Side-chain swaps in a minibinder against ApaG

The target was the Co2+/Mg2+ efflux protein ApaG from an unclassified Roseateles.

Target sequence: MANPCFSCSVAVQSLPEQTHLEQGLYAFSYTLTIENTGDVMAQLIGRHWEITDARGQVQIVDGLAVVGHQPVLAPGQSFQYSSWAQIGTPQGTMRGRFLCVTEACDIFHAEVAEFLLADSASLH

Starting binder sequence: QSLYERLMARFLLILARHYQEEGVASPKLFEEAKEEAREELRRKYGEKIDELFDEVVEEVKRLLGI

In silico complex, binder last:
Amino acid sequence: MANPCFSCSVAVQSLPEQTHLEQGLYAFSYTLTIENTGDVMAQLIGRHWEITDARGQVQIVDGLAVVGHQPVLAPGQSFQYSSWAQIGTPQGTMRGRFLCVTEACDIFHAEVAEFLLADSASLH
Amino acid sequence: QSLYERLMARFLLILARHYQEEGVASPKLFEEAKEEAREELRRKYGEKIDELFDEVVEEVKRLLGI
Repeated sequence: MANPCFSCSVAVQSLPEQTHLEQGLYAFSYTLTIENTGDVMAQLIGRHWEITDARGQVQIVDGLAVVGHQPVLAPGQSFQYSSWAQIGTPQGTMRGRFLCVTEACDIFHAEVAEFLLADSASLH
Repeated sequence: QSLYERLMARFLLILARHYQEEGVASPKLFEEAKEEAREELRRKYGEKIDELFDEVVEEVKRLLGI
């Protein structure tokens, strides 16, 4: 019995060139590492993100691919990409999932646990 | 796995192949993938799947923000 599973880890950095303080806009780069920790080959098809700022404003992002890629990962293979988000407060959160399909035509989601969007300099 | 889920998975794989070949997600690409998937799934399951496939298409649009 196949066990499809992609596991995700995230690193976040501030993105000063996309931050516009005069407009109250704060940008963050994030780097996702996605590993097939299951036992079946599968393809990442699309993404769903919920991005929440400190005022509770939520942005929803849905789309095909991740930065133009729909990686096919065999068990043990990984794929890494960076992207960015912009929010209306100095801190916020992101969470989401990837829509995936196995080579055996089974649909599954790879969850990305909520992570903080924050500048390390703003932490005490 | 339900018939609905099998139709959806197959459509998603066909859509991914079209995206890989063209490199751009467009309404034309979506319609081409949809038509190819419908033809293939009709051959496998019969024309009775059309209403269910229409439901699959709408859910795929929602999942992918189309």

All structures and outcomes described here were predicted by computation, and none was measured.

The first swap, A9→Y, seemed to hurt predicted binding badly relative to the starting design, which served as the baseline until a variant improved on it. In helix 1 of the binder, A9 had rested against target C105 and I107. The tyrosine variant could not be placed reliably on the target, which suggested that the space had no room for an aromatic ring.

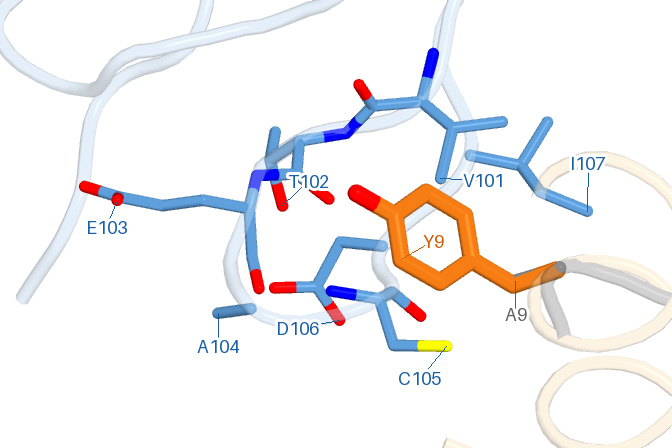
A9→Y laid onto the baseline pose near target V101, C105 and I107, with the old side chain in gray, the new one in orange and target residues in blue. Here and below, any dashes link polar atoms that lie close in one sampled model; the text counts only contacts that most of the models share.

Per the prediction, L12→R with A16→G probably impaired recognition of the target severely. In helix 1, L12 had covered a hydrophobic patch of target I45, L99, V101 and I107, while binder A16 had grazed target Q43, I45 and Q70. No dependable binding position emerged for the variant. Burying a charge in that patch could be costly, and glycine could loosen the helix, but the two effects were not separated.

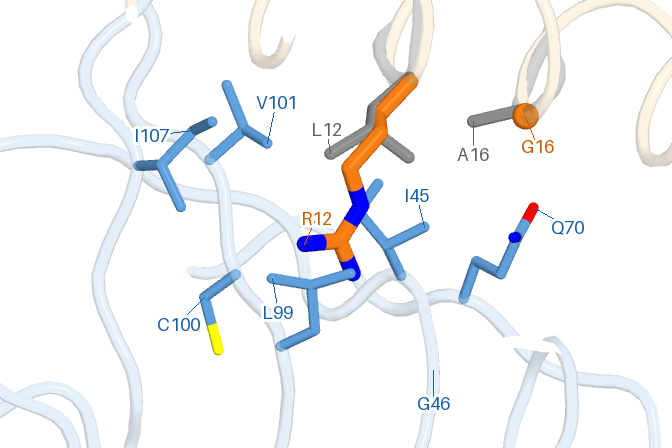
L12→R and A16→G laid onto the baseline pose, with target I45, Q70, L99, V101 and I107.

With L13→H applied to the binder, binding was predicted to go down sharply. L13, also in helix 1, had leaned on target V101, and with histidine there the binder's placement became uncertain. A polar, rigid ring was probably a poor substitute for leucine against a nonpolar valine.

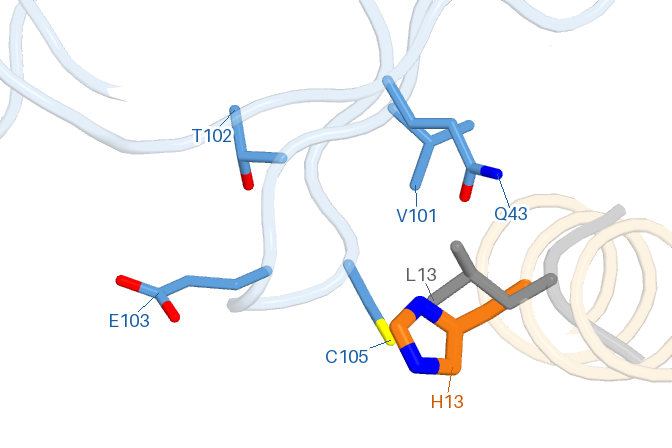
L13→H beside target Q43, V101, E103 and C105.

The R62→T variant was compared with the baseline, and its predicted binding was judged equivalent. R62 in helix 3 had only brushed target D62, and threonine made no lasting contact. Despite their opposite charges, the arginine and aspartate apparently contributed little as a pair. The swap was not kept.

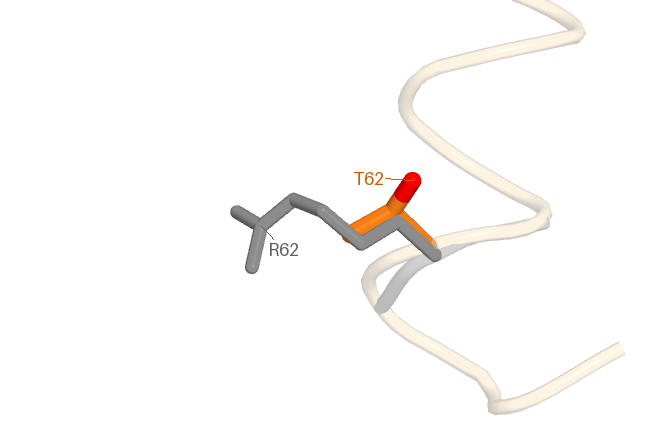
R62→T, with no target residue close enough to draw.

L12→I with L13→Q appeared to do heavy damage to modelled binding. Both leucines had met target V101, with L12 also reaching target I45, L99 and I107, and the new complex was too uncertain to read contacts from. Isoleucine branches closer to the backbone and glutamine is polar, so either altered shape or lost hydrophobic character could have been responsible.

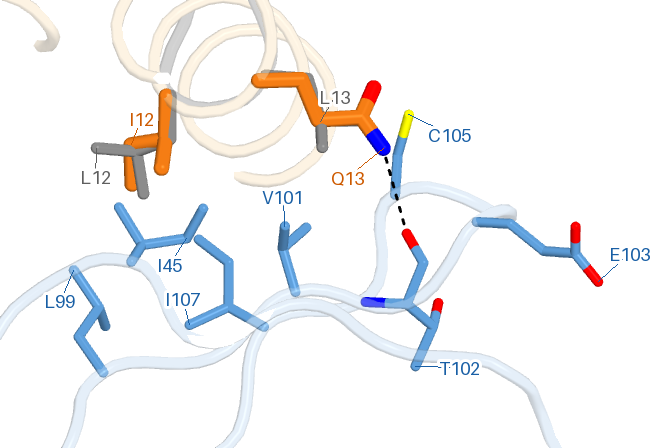
L12→I and L13→Q near target I45, L99, V101, C105 and I107.

By the computation, R10→H with R62→K probably weakened recognition of the target. Binder position 10, in helix 1, skimmed target C105 both before and after, and position 62 did the same with target D62. The contacts did not explain the loss, and the starting design remained the baseline.

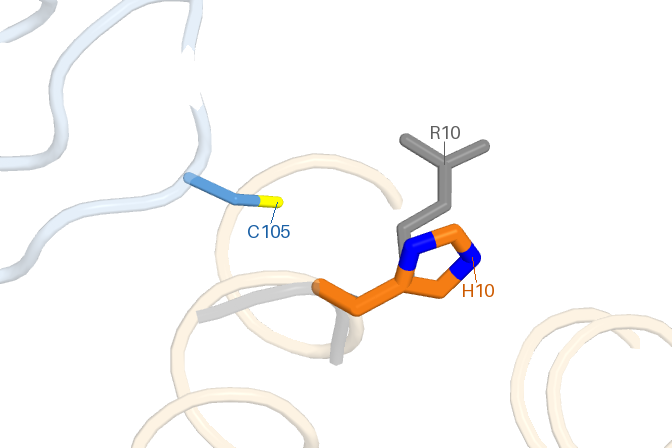
R10→H beside target C105.

When E5→S and A9→G were applied together, binding was predicted to go up. In helix 1, E5 had lightly touched target I107, and serine lightly touched C105 as well. Glycine traded alanine's firmer contact with target C105 and I107 for glancing contact with those two and V101. Smaller side chains may have let the helix settle more comfortably on the target strands, which would fit the earlier result with tyrosine, though neither swap could be credited alone. Both went into the new baseline.

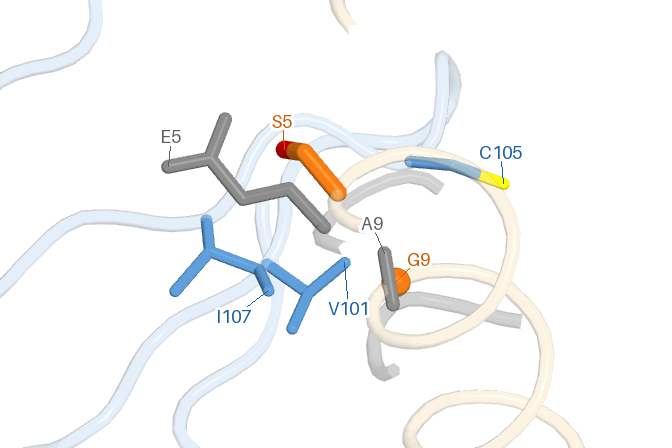
A9→G and E5→S facing target V101, C105 and I107.

Set against that baseline, the variant with L63→I and G65→A was judged better in predicted binding. L63 in helix 3 had pressed on target L99, whereas isoleucine only grazed target L99 and D62. In the loop that followed, alanine sat against target D62, which glycine had hardly reached. Contacts also appeared elsewhere: binder L13 met target C105, binder Y19 met target L64, and binder L64 met target I45. The gain may therefore have come from a small reseating of the whole binder as well as from the added methyl group. The pair was carried forward.

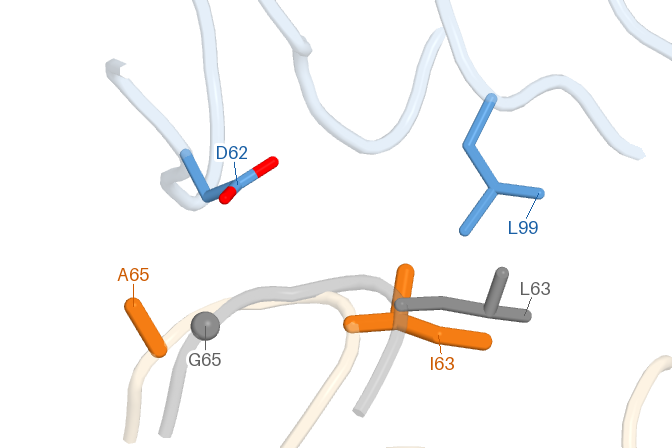
L63→I and G65→A next to target D62 and L99.

E51→G seemed not to matter for predicted binding. Neither residue at this helix 3 position held a contact with the target, and the helix apparently tolerated a glycine there. The baseline kept E51.

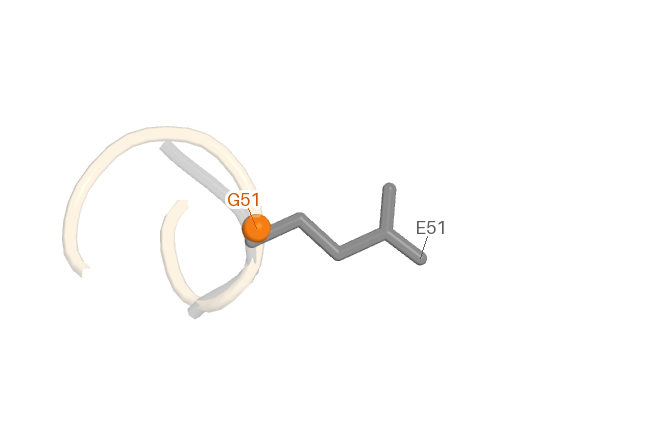
E51→G, with no target residue in drawing range.

According to the prediction, L15→D with A25→R probably impaired recognition of the target. Position 15 in helix 1 stayed in faint contact with target L64. Loop residue A25 had also just reached that leucine, while arginine lay against it and hydrogen-bonded to target Q70. Binder Y19 gained a hydrogen bond to the backbone of target G68 but lost its packing on target L64, and binder L12 lost its packing on target L99 and I107. The new polar contacts seemingly did not repay the lost hydrophobic ones, and an aspartate beside a leucine may have added to the cost. Both swaps were dropped.

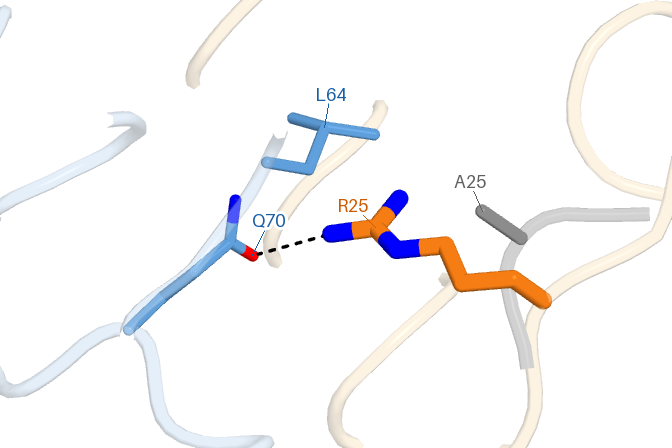
A25→R with target L64 and Q70.

With L29→M in the binder, computed binding went up. Neither leucine nor methionine at this helix 2 position made steady contact with the target, so the contacts offered no explanation. An effect on the binder's own packing was one possibility. M29 joined the baseline.

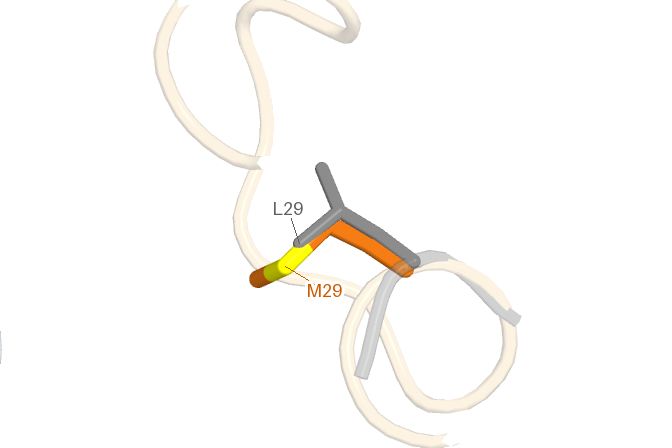
L29→M, with no target residue near enough to show.

The S5→G variant was judged equivalent to the updated baseline in predicted binding. Glycine, like serine, sat at the fringe of target C105 and I107. Binder Q1 lost its hydrogen bonds to target D106 and the backbone of C105, which suggested that these bonds from the end of the chain were worth little. S5 stayed.

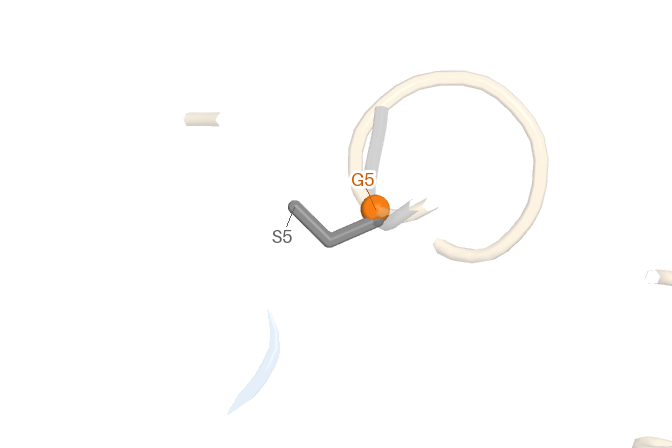
S5→G, shown without target residues because none was close enough.

Q1→D with R10→E appeared to make little difference to modelled binding. Aspartate gave up the glutamine's hydrogen bonds to target C105 and D106. R10 by now rested on target C105, and glutamate did too, plausibly through the nonpolar stem that both side chains have. Binder R6 gained a salt bridge with target D106 and a hydrogen bond to the backbone of target A104, while binder L12 lost its packing on target I45. Gains and losses may have cancelled, and the baseline was unchanged.

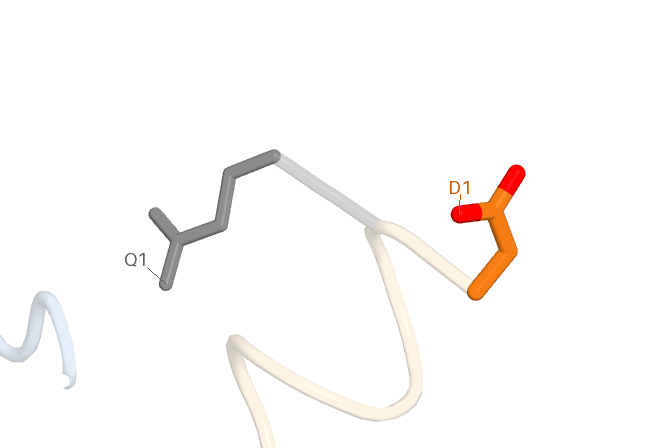
Q1→D with the old binder laid onto the new pose and no target residue close enough to draw.

Per the computation, D54→E probably left recognition of the target intact. The swap lengthened a helix 3 side chain while keeping its charge, and neither version engaged the target steadily. It was not adopted.

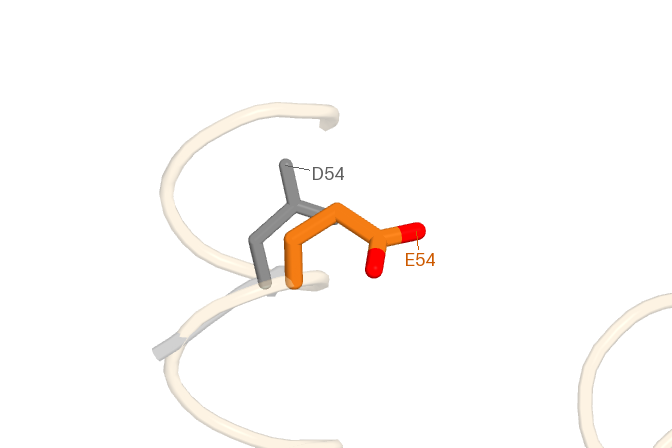
D54→E, with no target residue within drawing distance.

When Y19→W was applied, binding was expected to go down. Y19 in helix 1 had lain against target L64, A65, G68 and Q70, and tryptophan met the same residues, but binder L64 lost its packing on target I45. The larger ring may have nudged the binder enough to loosen that separate contact. Tyrosine was retained.

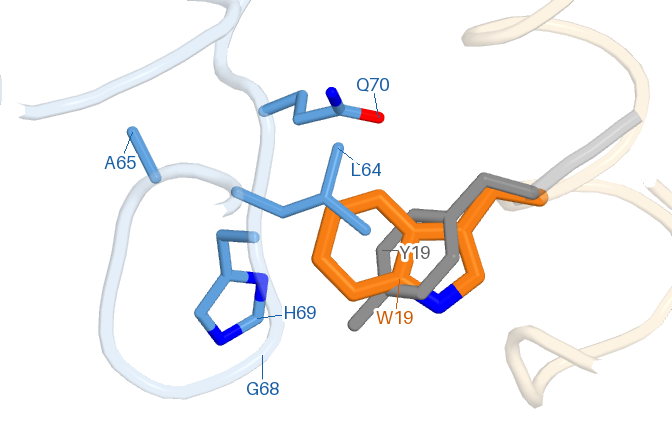
Y19→W against target L64, A65, G68 and Q70.

The variant with L12→Y and L64→M came out about level with the baseline in predicted binding. Tyrosine covered the same patch as leucine, target I45, L99, V101 and I107, presumably with the nonpolar face of its ring. In helix 3, binder L64 had met target I45 and L64, whereas methionine met target G46, G63, L64 and L99. Both positions apparently accepted another large, mostly hydrophobic side chain, at least in combination. Neither swap was kept.

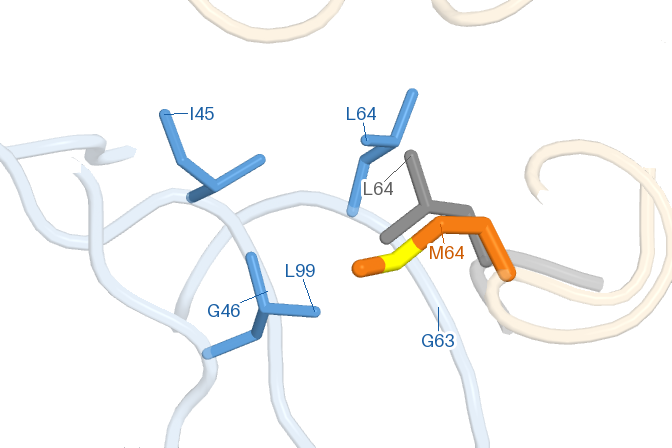
Binder L64→M among target I45, G46, G63, L64 and L99.

L13→K with A16→K seemed to hurt predicted binding severely. L13 had rested on target V101 and C105, and binder A16 had just reached target Q43, I45 and Q70. With the lysines, no trustworthy arrangement of the complex was found. Long, charged side chains probably suited neither the nonpolar surface at position 13 nor the limited space at position 16, though their shares of the loss were unknown.

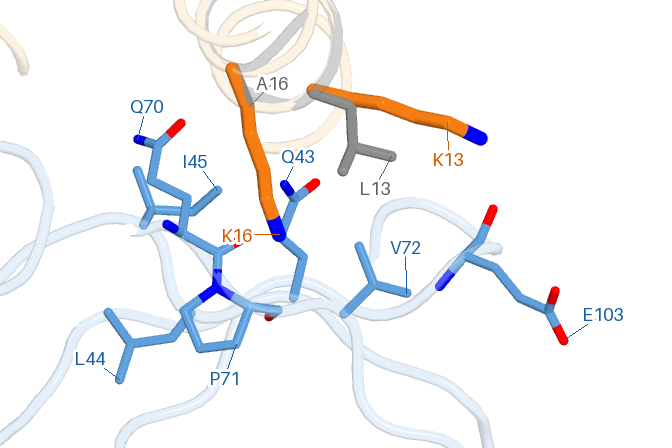
L13→K and A16→K laid onto the baseline pose, near target Q43, I45, Q70 and E103.

The best design overall carried E5→S, A9→G, L29→M, L63→I and G65→A. Its predicted binding was far better than that of the starting design, and its interface was modelled with confidence.

Final binder sequence: QSLYSRLMGRFLLILARHYQEEGVASPKMFEEAKEEAREELRRKYGEKIDELFDEVVEEVKRILAI

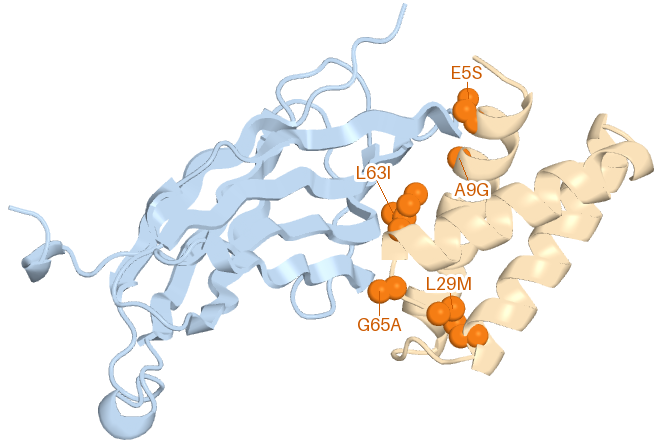
The final complex, with the target in pale blue, the binder in pale orange and the side chains that differ from the start as orange spheres.

The predictions favored a binder that laid a hydrophobic face of helix 1 across the target's strands. Binder L12 covered target I45, L99, V101 and I107, flanked by binder M8 on target I107 and binder L13 on target V101 and C105. Further along, binder L15 and Y19 met target L64, and the tyrosine, preferred over tryptophan, extended to the target loop at A65, G68 and Q70. Near the end of the chain, binder L64 rested on target I45 and L64, and binder A65, favored together with I63, rested on target D62. Small residues were favored as a pair at binder positions 5 and 9, and methionine at position 29 helped without a steady contact.

The predictions disfavored a bulky ring at binder position 9 and every variant that put a charge at position 12, 15 or 16 or a polar or charged residue at position 13, although most of those swaps were tested in pairs. Hydrogen bonds and salt bridges at the rim came and went without a predicted benefit, so the modelled preference was for keeping the hydrophobic patch covered with large nonpolar side chains and leaving small ones where the helix ran close to the target.